Design review: a nanobody against a bacterial carrier domain-containing protein

Phe18 of the target is an aromatic side chain in a loop, and much of this interface gathers around it. The target is a carrier domain-containing protein from Bacteria; carrier domains shuttle intermediates on a prosthetic group attached to a conserved serine. Around Phe18 lie greasy neighbors (Phe16, Leu17, Ala20, Ile35), a loop with exposed backbone at Gly34 to Asp37, and a helix carrying Leu42, Glu43 and Thr46.

All structures and binding effects described here are inferred by computation; none has been observed in an experiment.

Target sequence: MNTTAEALRSFVVENFLFGADTPFTDQDSLLEQGIIDSTGVLELITFLESRYQIAIADEELVPENLDSIANLTRFVTAKCGTGNRPAAQPVTAT

Starting nanobody sequence: QVQLQESGGGLVQAGDSLRLSCAASGRTSNIHTMGWFRQAPGKEREFVAGIIWGTGFTHYADFVKGRFTISRDNVKNTVYLQMNSLKPEDTAVYYCAAEAAEYLGGTLHRTQYWGQGTQVTVSS

Folding the sequences together gives this model.
């Protein structure tokens, strides 16, 4: 069974590292190591919103939420746990 | 809408060095990562090296063992693979690869692009 962390690791490795062996731990900074850049953040946001049916506000785009697999896992889990924001369903409505 | 063109392959002796080049053209602004794969006769294609375009982060397959170095020239939209201490087992067709993403109608689309390949042959 894939955990949220496993899904996030797979996304990063498949989309930025050609599926190669994971060269980072869940606590490593994705931004400081250069594994993701500003364009990669946009792809990550799109993946998260689609996969977990959540809406991510611009003010939530901060390293505390996005900078490691551990941070991302906590952030996604909290967003899903706050009532499973179904606002993602009308993604293009507003 | 990206074209990749490899060059620099050839026949060399064991222990020699060779540098491969891959020039990207077309809609290159959406490329996130580039890299090299190789395929020997009768084997599956395998990852060699990758570089994240915006940051320069590099990573390598274990068999490289420091013999190969990937680098980039952002002005020319070109990646290089410097291959040192070549062995007969490095004989393969080497393919350049790129991954790009773009928004189309509010949806993120990811596309992999591949070059035609360049033959590297290392004789003992």
């Amino acid at each position: 069974m894939n955990t949220t962390a496993e899904a996030l690791r797979s996304f990063v490795v498949e989309n930025f590292l050609f599926g190669a062996d994971t060269p980072f731990t869940d606590q490593d900074s994705l931004l400081e190591q250069g594994i993701i850049d500003s364009t990669g953040v946009l792809e990550l946001i799109t993946f998260l919103e689609s996969r977990y049916q959540i809406a991510i506000a611009d003010e939530e785009l901060v390293p505390e939420n996005l900078d490691s697999i551990a941070n991302l896992t906590r952030f996604v889990t909290a967003k899903c746990g706050t009532g499973n924001r179904p606002a993602a369903q009308p993604v293009t409505a507003t | 809408q990206v074209q990749l063109q490899e060059s620099g392959g050839g026949l060399v002796q064991a222990g020699d060095s060779l540098r491969l080049s891959c020039a990207a053209s077309g809609r290159t602004s959406n490329i996130h990562t580039m890299g090299w794969f190789r395929q020997a006769p009768g084997k599956e294609r395998e990852f060699v090296a990758g570089i994240i375009w915006g940051t320069g982060f590099t990573h390598y397959a274990d068999f490289v063992k420091g013999r190969f170095t990937i680098s980039r020239d952002n002005v020319k939209n070109t990646v290089y693979l410097q291959m040192n201490s070549l062995k007969p087992e490095d004989t393969a067709v080497y393919y350049c690869a790129a991954e790009a993403a773009e928004y189309l109608g509010g949806t993120l689309h990811r596309t992999q692009y591949w070059g035609q390949g360049t033959q590297v042959t290392v004789s003992s």

Numbering runs sequentially along each chain, not by an antibody scheme. In the starting design, binder residues Phe37, Phe47, Ala97 and Glu99 all touch target Phe18. Binder Phe57, in CDR2, lies against target Leu17, Gln33, Gly34 and Ile35, while binder His32, in CDR1, hydrogen-bonds to target Glu43. Each round below is compared with the reference, meaning the best design so far.

1. The first substitution is Glu99 to Arg, in CDR3. It is predicted to improve binding, and Arg99 enters the reference. Both the old and new side chains pack on target Phe18, so that contact does not separate them. The likelier reason is charge: the target has acidic residues in this area, including Glu14 and Glu43, which should suit a positive side chain better than a negative one.

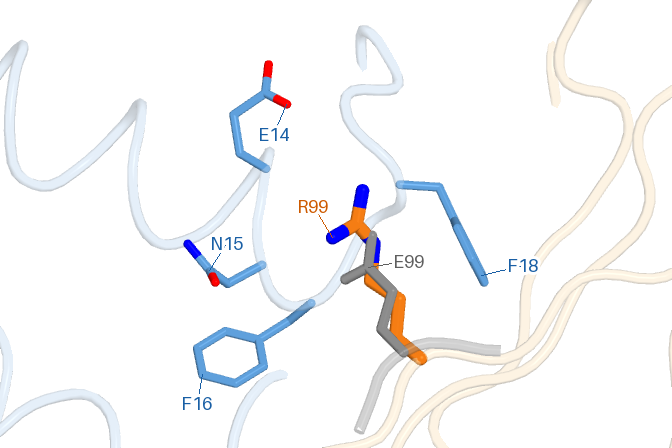
Close-up of Glu99 to Arg, old side chain gray and new one orange, with target residues Glu14, Asn15, Phe16 and Phe18 in blue. Only one of the repeated predictions is pictured each time, with dashes for its possible hydrogen bonds; the description keeps to bonds found in a majority of the models.

2. Thr33 to Ile changes a CDR1 residue that packs on target Phe18. By the score it is level with the reference, which stays as it was. Ile33 keeps Phe18 and adds contact with target Phe16. The extra greasy surface suits these aromatic neighbors, but it apparently brings no net gain.

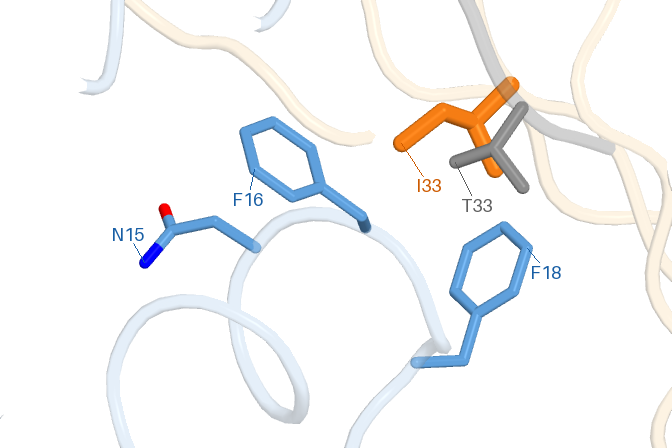
Close-up of Thr33 to Ile, with target residues Asn15, Phe16 and Phe18.

3. Phe57 to Leu, in CDR2, is predicted to impair binding and is not kept. Phe57 touches target Leu17, Gln33, Gly34 and Ile35; Leu57 holds only Ile35. The binder also shifts, and Thr55 loses its hydrogen bond to the backbone of target Gly34, although His32 gains bonds to the backbone of Gly34 and Ile35. A plausible cause is that leucine is smaller and lacks the flat aromatic ring, so it covers less of this surface.

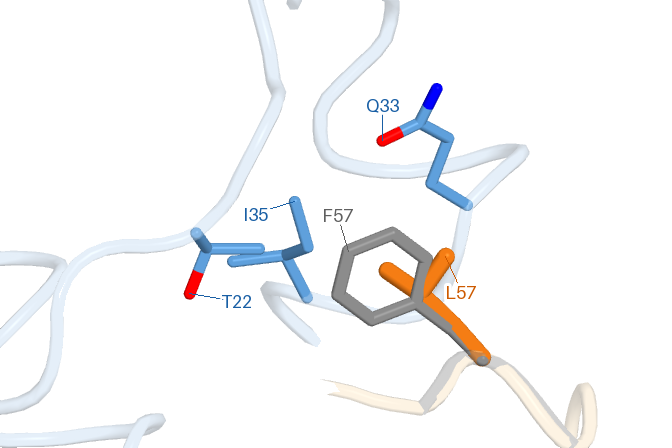
Close-up of Phe57 to Leu, the old binder laid onto the new pose, with target residues Thr22, Gln33 and Ile35.

4. Ile52 to Leu, also in CDR2, is inferior by the score, and Ile52 stays. The contacts do not explain this: Ile52 packs on target Phe16, while Leu52 keeps that contact and adds Ile35. The two side chains are equally greasy and differ only in shape, so a subtle matter of fit is possible but not shown.

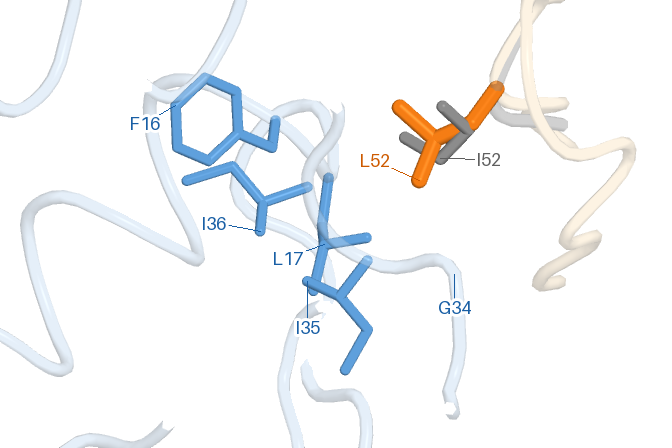
Close-up of Ile52 to Leu, with target residues Phe16, Leu17, Gly34, Ile35 and Ile36.

5. Arg99 to Lys returns to the CDR3 position changed in the first round. The computed effect on binding is neutral, and the reference keeps Arg99. Lys99 still packs on target Phe18 and adds Asn15. The pose shifts, costing Thr55 its contacts with target Gly34 while His32 gains a hydrogen bond to the backbone of Ile35. Both side chains are positively charged, which may be why they are interchangeable here.

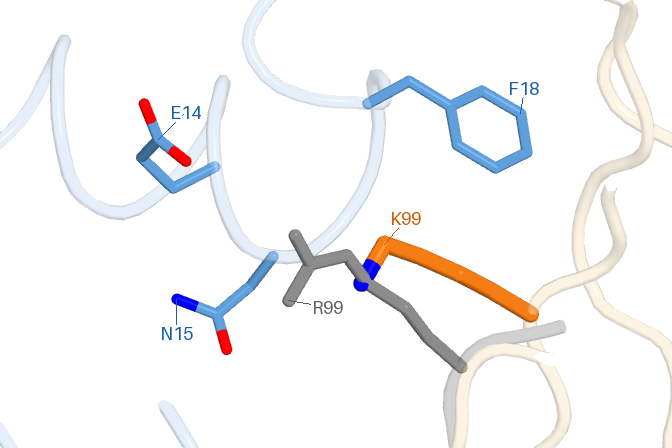
Close-up of Arg99 to Lys, with target residues Glu14, Asn15 and Phe18.

6. Gly50 to Phe puts a large ring where CDR2 had no side chain. It is predicted neither to stabilize nor to destabilize the complex appreciably, so Gly50 remains. Gly50 makes only marginal contact with target Phe18; Phe50 packs on Leu17, Phe18 and Ala20. In the shifted pose, however, binder Phe47 loses Phe18 and Thr55 loses its bond to the backbone of Gly34. The new aromatic contact seems to be offset by what it displaces.

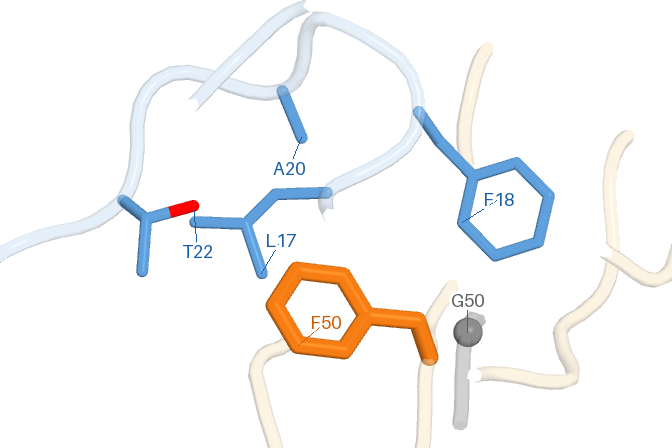
Close-up of Gly50 to Phe, with target residues Leu17, Phe18, Ala20 and Thr22.

7. Gly50 to Thr tries a small polar side chain at the same position. It is computed to be strongly unfavorable, far below the reference, and is dropped. The model does not settle on a reliable placement for the binder, so there are no contacts from which to explain the loss. Size alone is a poor explanation, since the much larger Phe50 was tolerated.

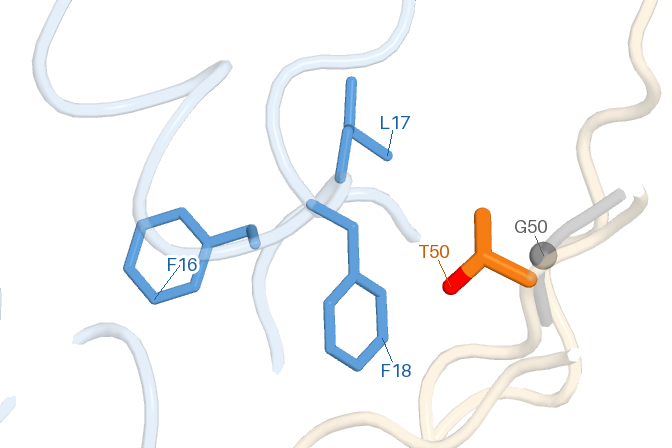
Close-up of Gly50 to Thr, with target residues Phe16, Leu17 and Phe18.

8. His59 to Met, in CDR2, is predicted to destabilize the complex, and His59 is retained. His59 packs on target Leu17 and hydrogen-bonds to Thr22. Met59 packs on both residues but makes no hydrogen bond. The pose moves as well, and Thr55 loses its contacts with Gly34. Losing a polar partner for Thr22 is a reasonable explanation, because methionine is a poor hydrogen-bonding side chain.

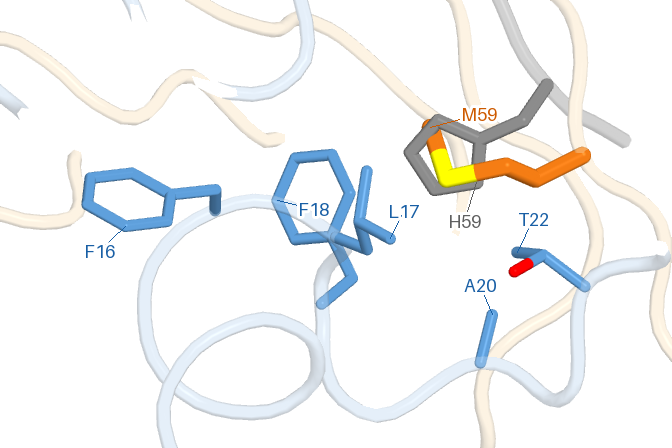
Close-up of His59 to Met, with target residues Phe16, Leu17, Phe18, Ala20 and Thr22.

9. Ala101 to Ile enlarges a small CDR3 residue that packs on target Glu43. The result is inferior by the score, and Ala101 stays. Ile101 keeps Glu43 and reaches Thr39, yet Arg99 no longer touches Phe18. Perhaps the added bulk disturbs its surroundings in CDR3; in any case, more contact at this position does not mean better predicted binding.

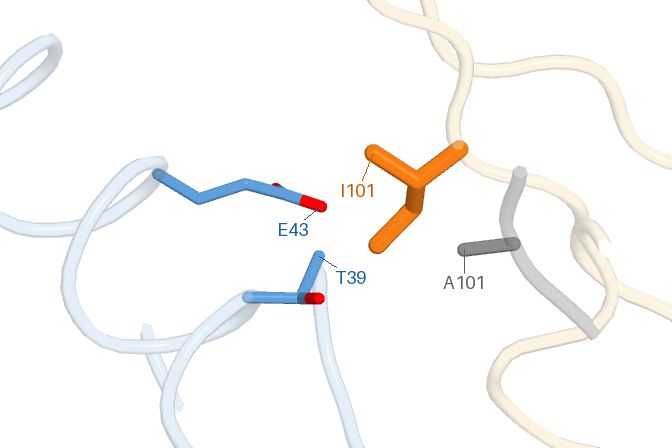
Close-up of Ala101 to Ile, with target residues Thr39 and Glu43.

10. Two substitutions come together: Gly54 to Asn in CDR2 and Leu108 to Phe in CDR3. The pair is computed to be favorable, and both join the reference. Gly54 barely reaches target Asp37, whereas Asn54 hydrogen-bonds to it. Leu108 packs on Glu43 alone, whereas Phe108 spans Leu42, Glu43 and Thr46. A new polar contact and a broader aromatic one could each help, but neither change was tested alone, so the credit cannot be divided.

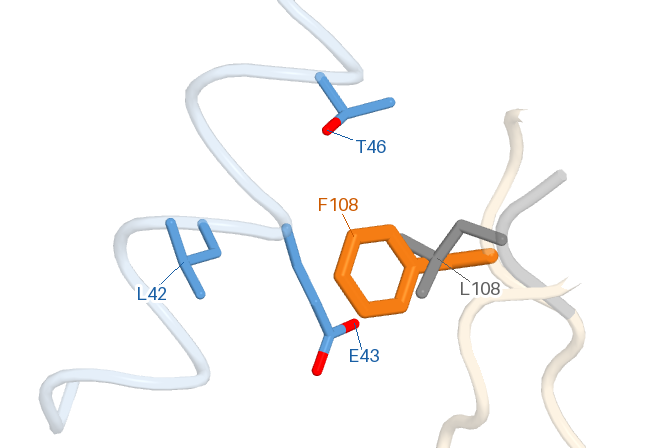
Close-up of Leu108 to Phe, with target residues Leu42, Glu43 and Thr46.

11. Phe57 to Val revisits the CDR2 aromatic with a still smaller side chain. It is predicted to impair binding severely, and Phe57 stays. Val57 keeps target Gln33 and Gly34 but loses Leu17 and Ile35. As with leucine, the likely problem is too little side chain to fill the space the ring occupies.

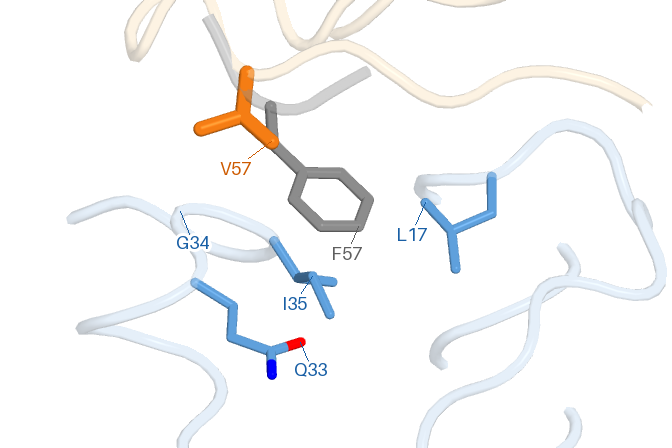
Close-up of Phe57 to Val, with target residues Leu17, Gln33, Gly34 and Ile35.

12. His32 to Tyr, in CDR1, is predicted to improve binding, and Tyr32 becomes part of the reference. His32 packs on target Phe16 and hydrogen-bonds to Glu43. Tyr32 gives up the Glu43 bond but keeps Phe16, adds packing on Asp37, Thr39 and Gly40, and hydrogen-bonds to the backbone of Ile35 and Asp37. Tyrosine combines a larger aromatic ring with a hydroxyl group, which probably suits a site offering both packing surface and exposed backbone.

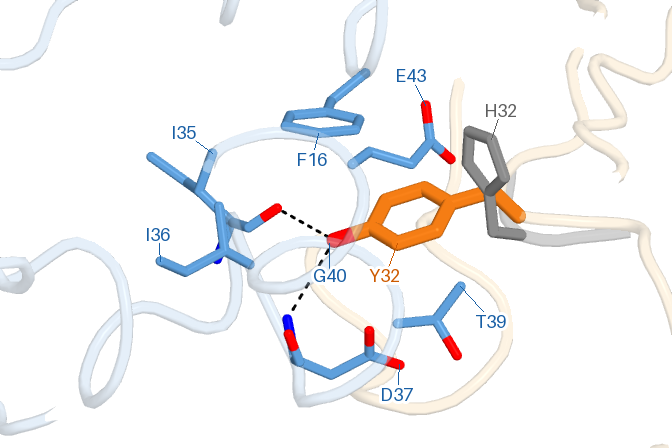
Close-up of His32 to Tyr, with target residues Phe16, Ile35, Ile36, Asp37, Thr39, Gly40 and Glu43.

13. Ala101 to Val and Arg110 to Pro, both in CDR3, are made together. The score barely distinguishes the pair from the reference, which is unchanged. Val101 still packs on target Glu43. Pro110 loses everything Arg110 had: packing on Phe11 and Asn15, a hydrogen bond to Asn15 and a salt bridge with Glu43. Tyr32 gains a hydrogen bond to Asp37. The Arg110 contacts may be worth little, or another change may compensate; the combined test cannot say.

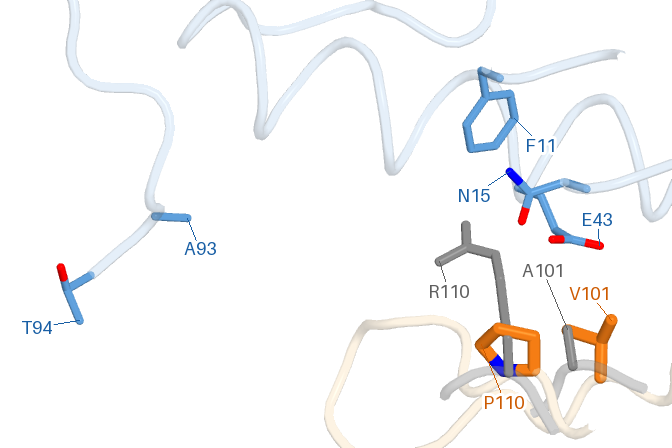
Close-up of Arg110 to Pro and Ala101 to Val, with target residues Phe11, Asn15, Glu43, Ala93 and Thr94.

14. Phe57 to Arg places a long, charged side chain at the CDR2 aromatic position. By the score it is far inferior, and it is rejected. No dependable pose emerges, so its contacts cannot be read. The likely difficulty is that a positive charge is a poor substitute for an aromatic ring beside target Leu17 and Ile35.

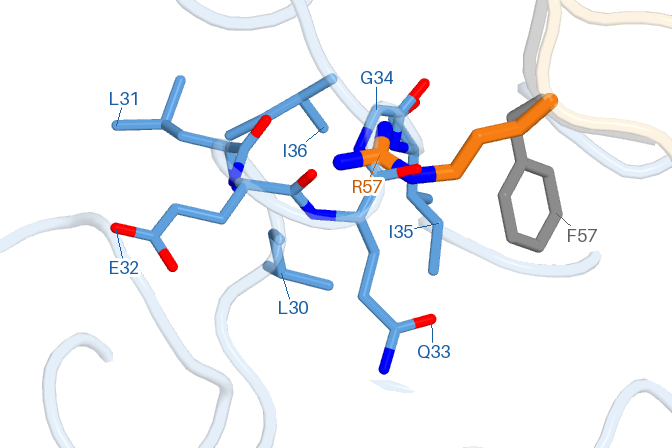
Close-up of Phe57 to Arg, the variant laid onto the earlier design's pose, with target residues Leu30, Leu31, Glu32, Gln33, Gly34, Ile35 and Ile36.

15. Thr33 to Ala in CDR1 is paired with Leu104 to Thr in CDR3. Together they are predicted to destabilize the complex, and neither is adopted. Ala33 still packs on target Phe18, and residue 104 has no steady target contact before or after. The visible losses are at Tyr32, which gives up its hydrogen bond to the backbone of Asp37 and its packing on Thr39. This pair alone does not show which substitution is responsible.

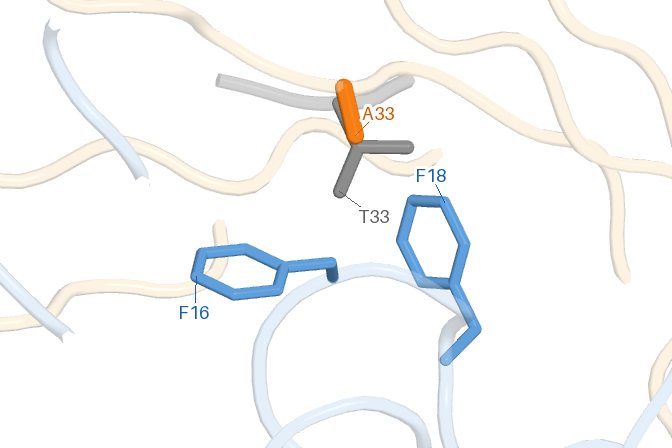
Close-up of Thr33 to Ala, with target residues Phe16 and Phe18.

16. Thr33 to Ala is now made alone. It is computed to be unfavorable, and Thr33 remains. The alanine is therefore enough to cause a loss without any change at 104. Its own contact with target Phe18 persists, but Tyr32 again loses the backbone bond to Asp37 and packing on Thr39, and now Gly40 too. Perhaps the smaller side chain supports the neighboring Tyr32 less well.

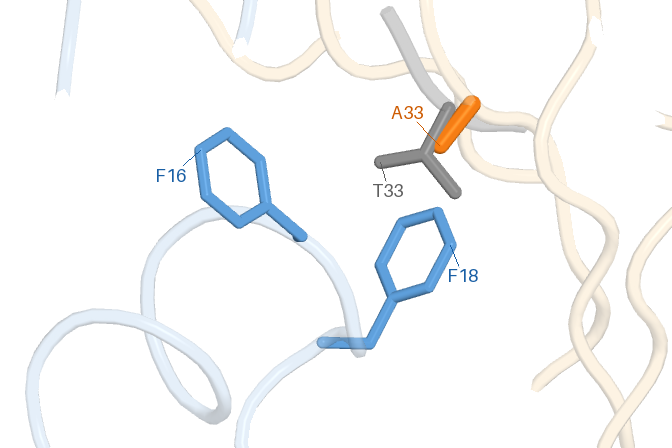
Close-up of Thr33 to Ala, with target residues Phe16 and Phe18.

The best design overall is the reference reached in round 12, which carries Tyr32, Asn54, Arg99 and Phe108. It is predicted to bind far better than the starting nanobody, though confidence in its modelled interface is only moderate. In that model, Arg99 packs on target Asn15 and Phe18, hydrogen-bonds to Asn15 and forms a salt bridge with Glu43.

Final nanobody sequence: QVQLQESGGGLVQAGDSLRLSCAASGRTSNIYTMGWFRQAPGKEREFVAGIIWNTGFTHYADFVKGRFTISRDNVKNTVYLQMNSLKPEDTAVYYCAARAAEYLGGTFHRTQYWGQGTQVTVSS

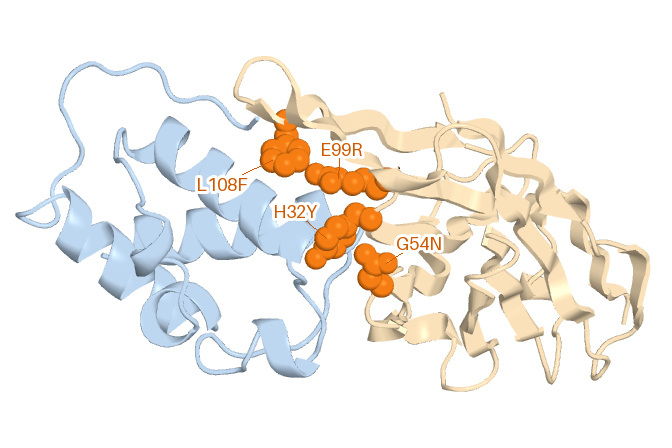
The whole final complex, target pale blue and binder pale orange, with the side chains that differ from the start shown as orange spheres.

What this target wants, as far as the predictions favor anything, is an aromatic-rich binder with a few well-placed polar groups. Position 57 is the clearest case: keep Phe against target Leu17, Gln33, Gly34 and Ile35, and avoid Leu, Val or Arg. Position 32 favors Tyr over His, for packing plus hydrogen bonds to the loop backbone. Position 99 favors a positive charge, with Arg and Lys about equal. Asn54 and Phe108 are favored as a pair, their separate shares unknown. At 33, Thr or Ile serves, while Ala is too small. Keep His59 for its bond to target Thr22, and Ile52 even though its advantage over Leu is unexplained. Gly50 is best left alone: Phe gains nothing and Thr is strongly disfavored. Avoid Ile at 101; Val there was tested only alongside Pro110, so neither that change nor the need for Arg110 is settled. Above all, judge a substitution by what it does to the whole interface, since several added contacts here without any predicted benefit.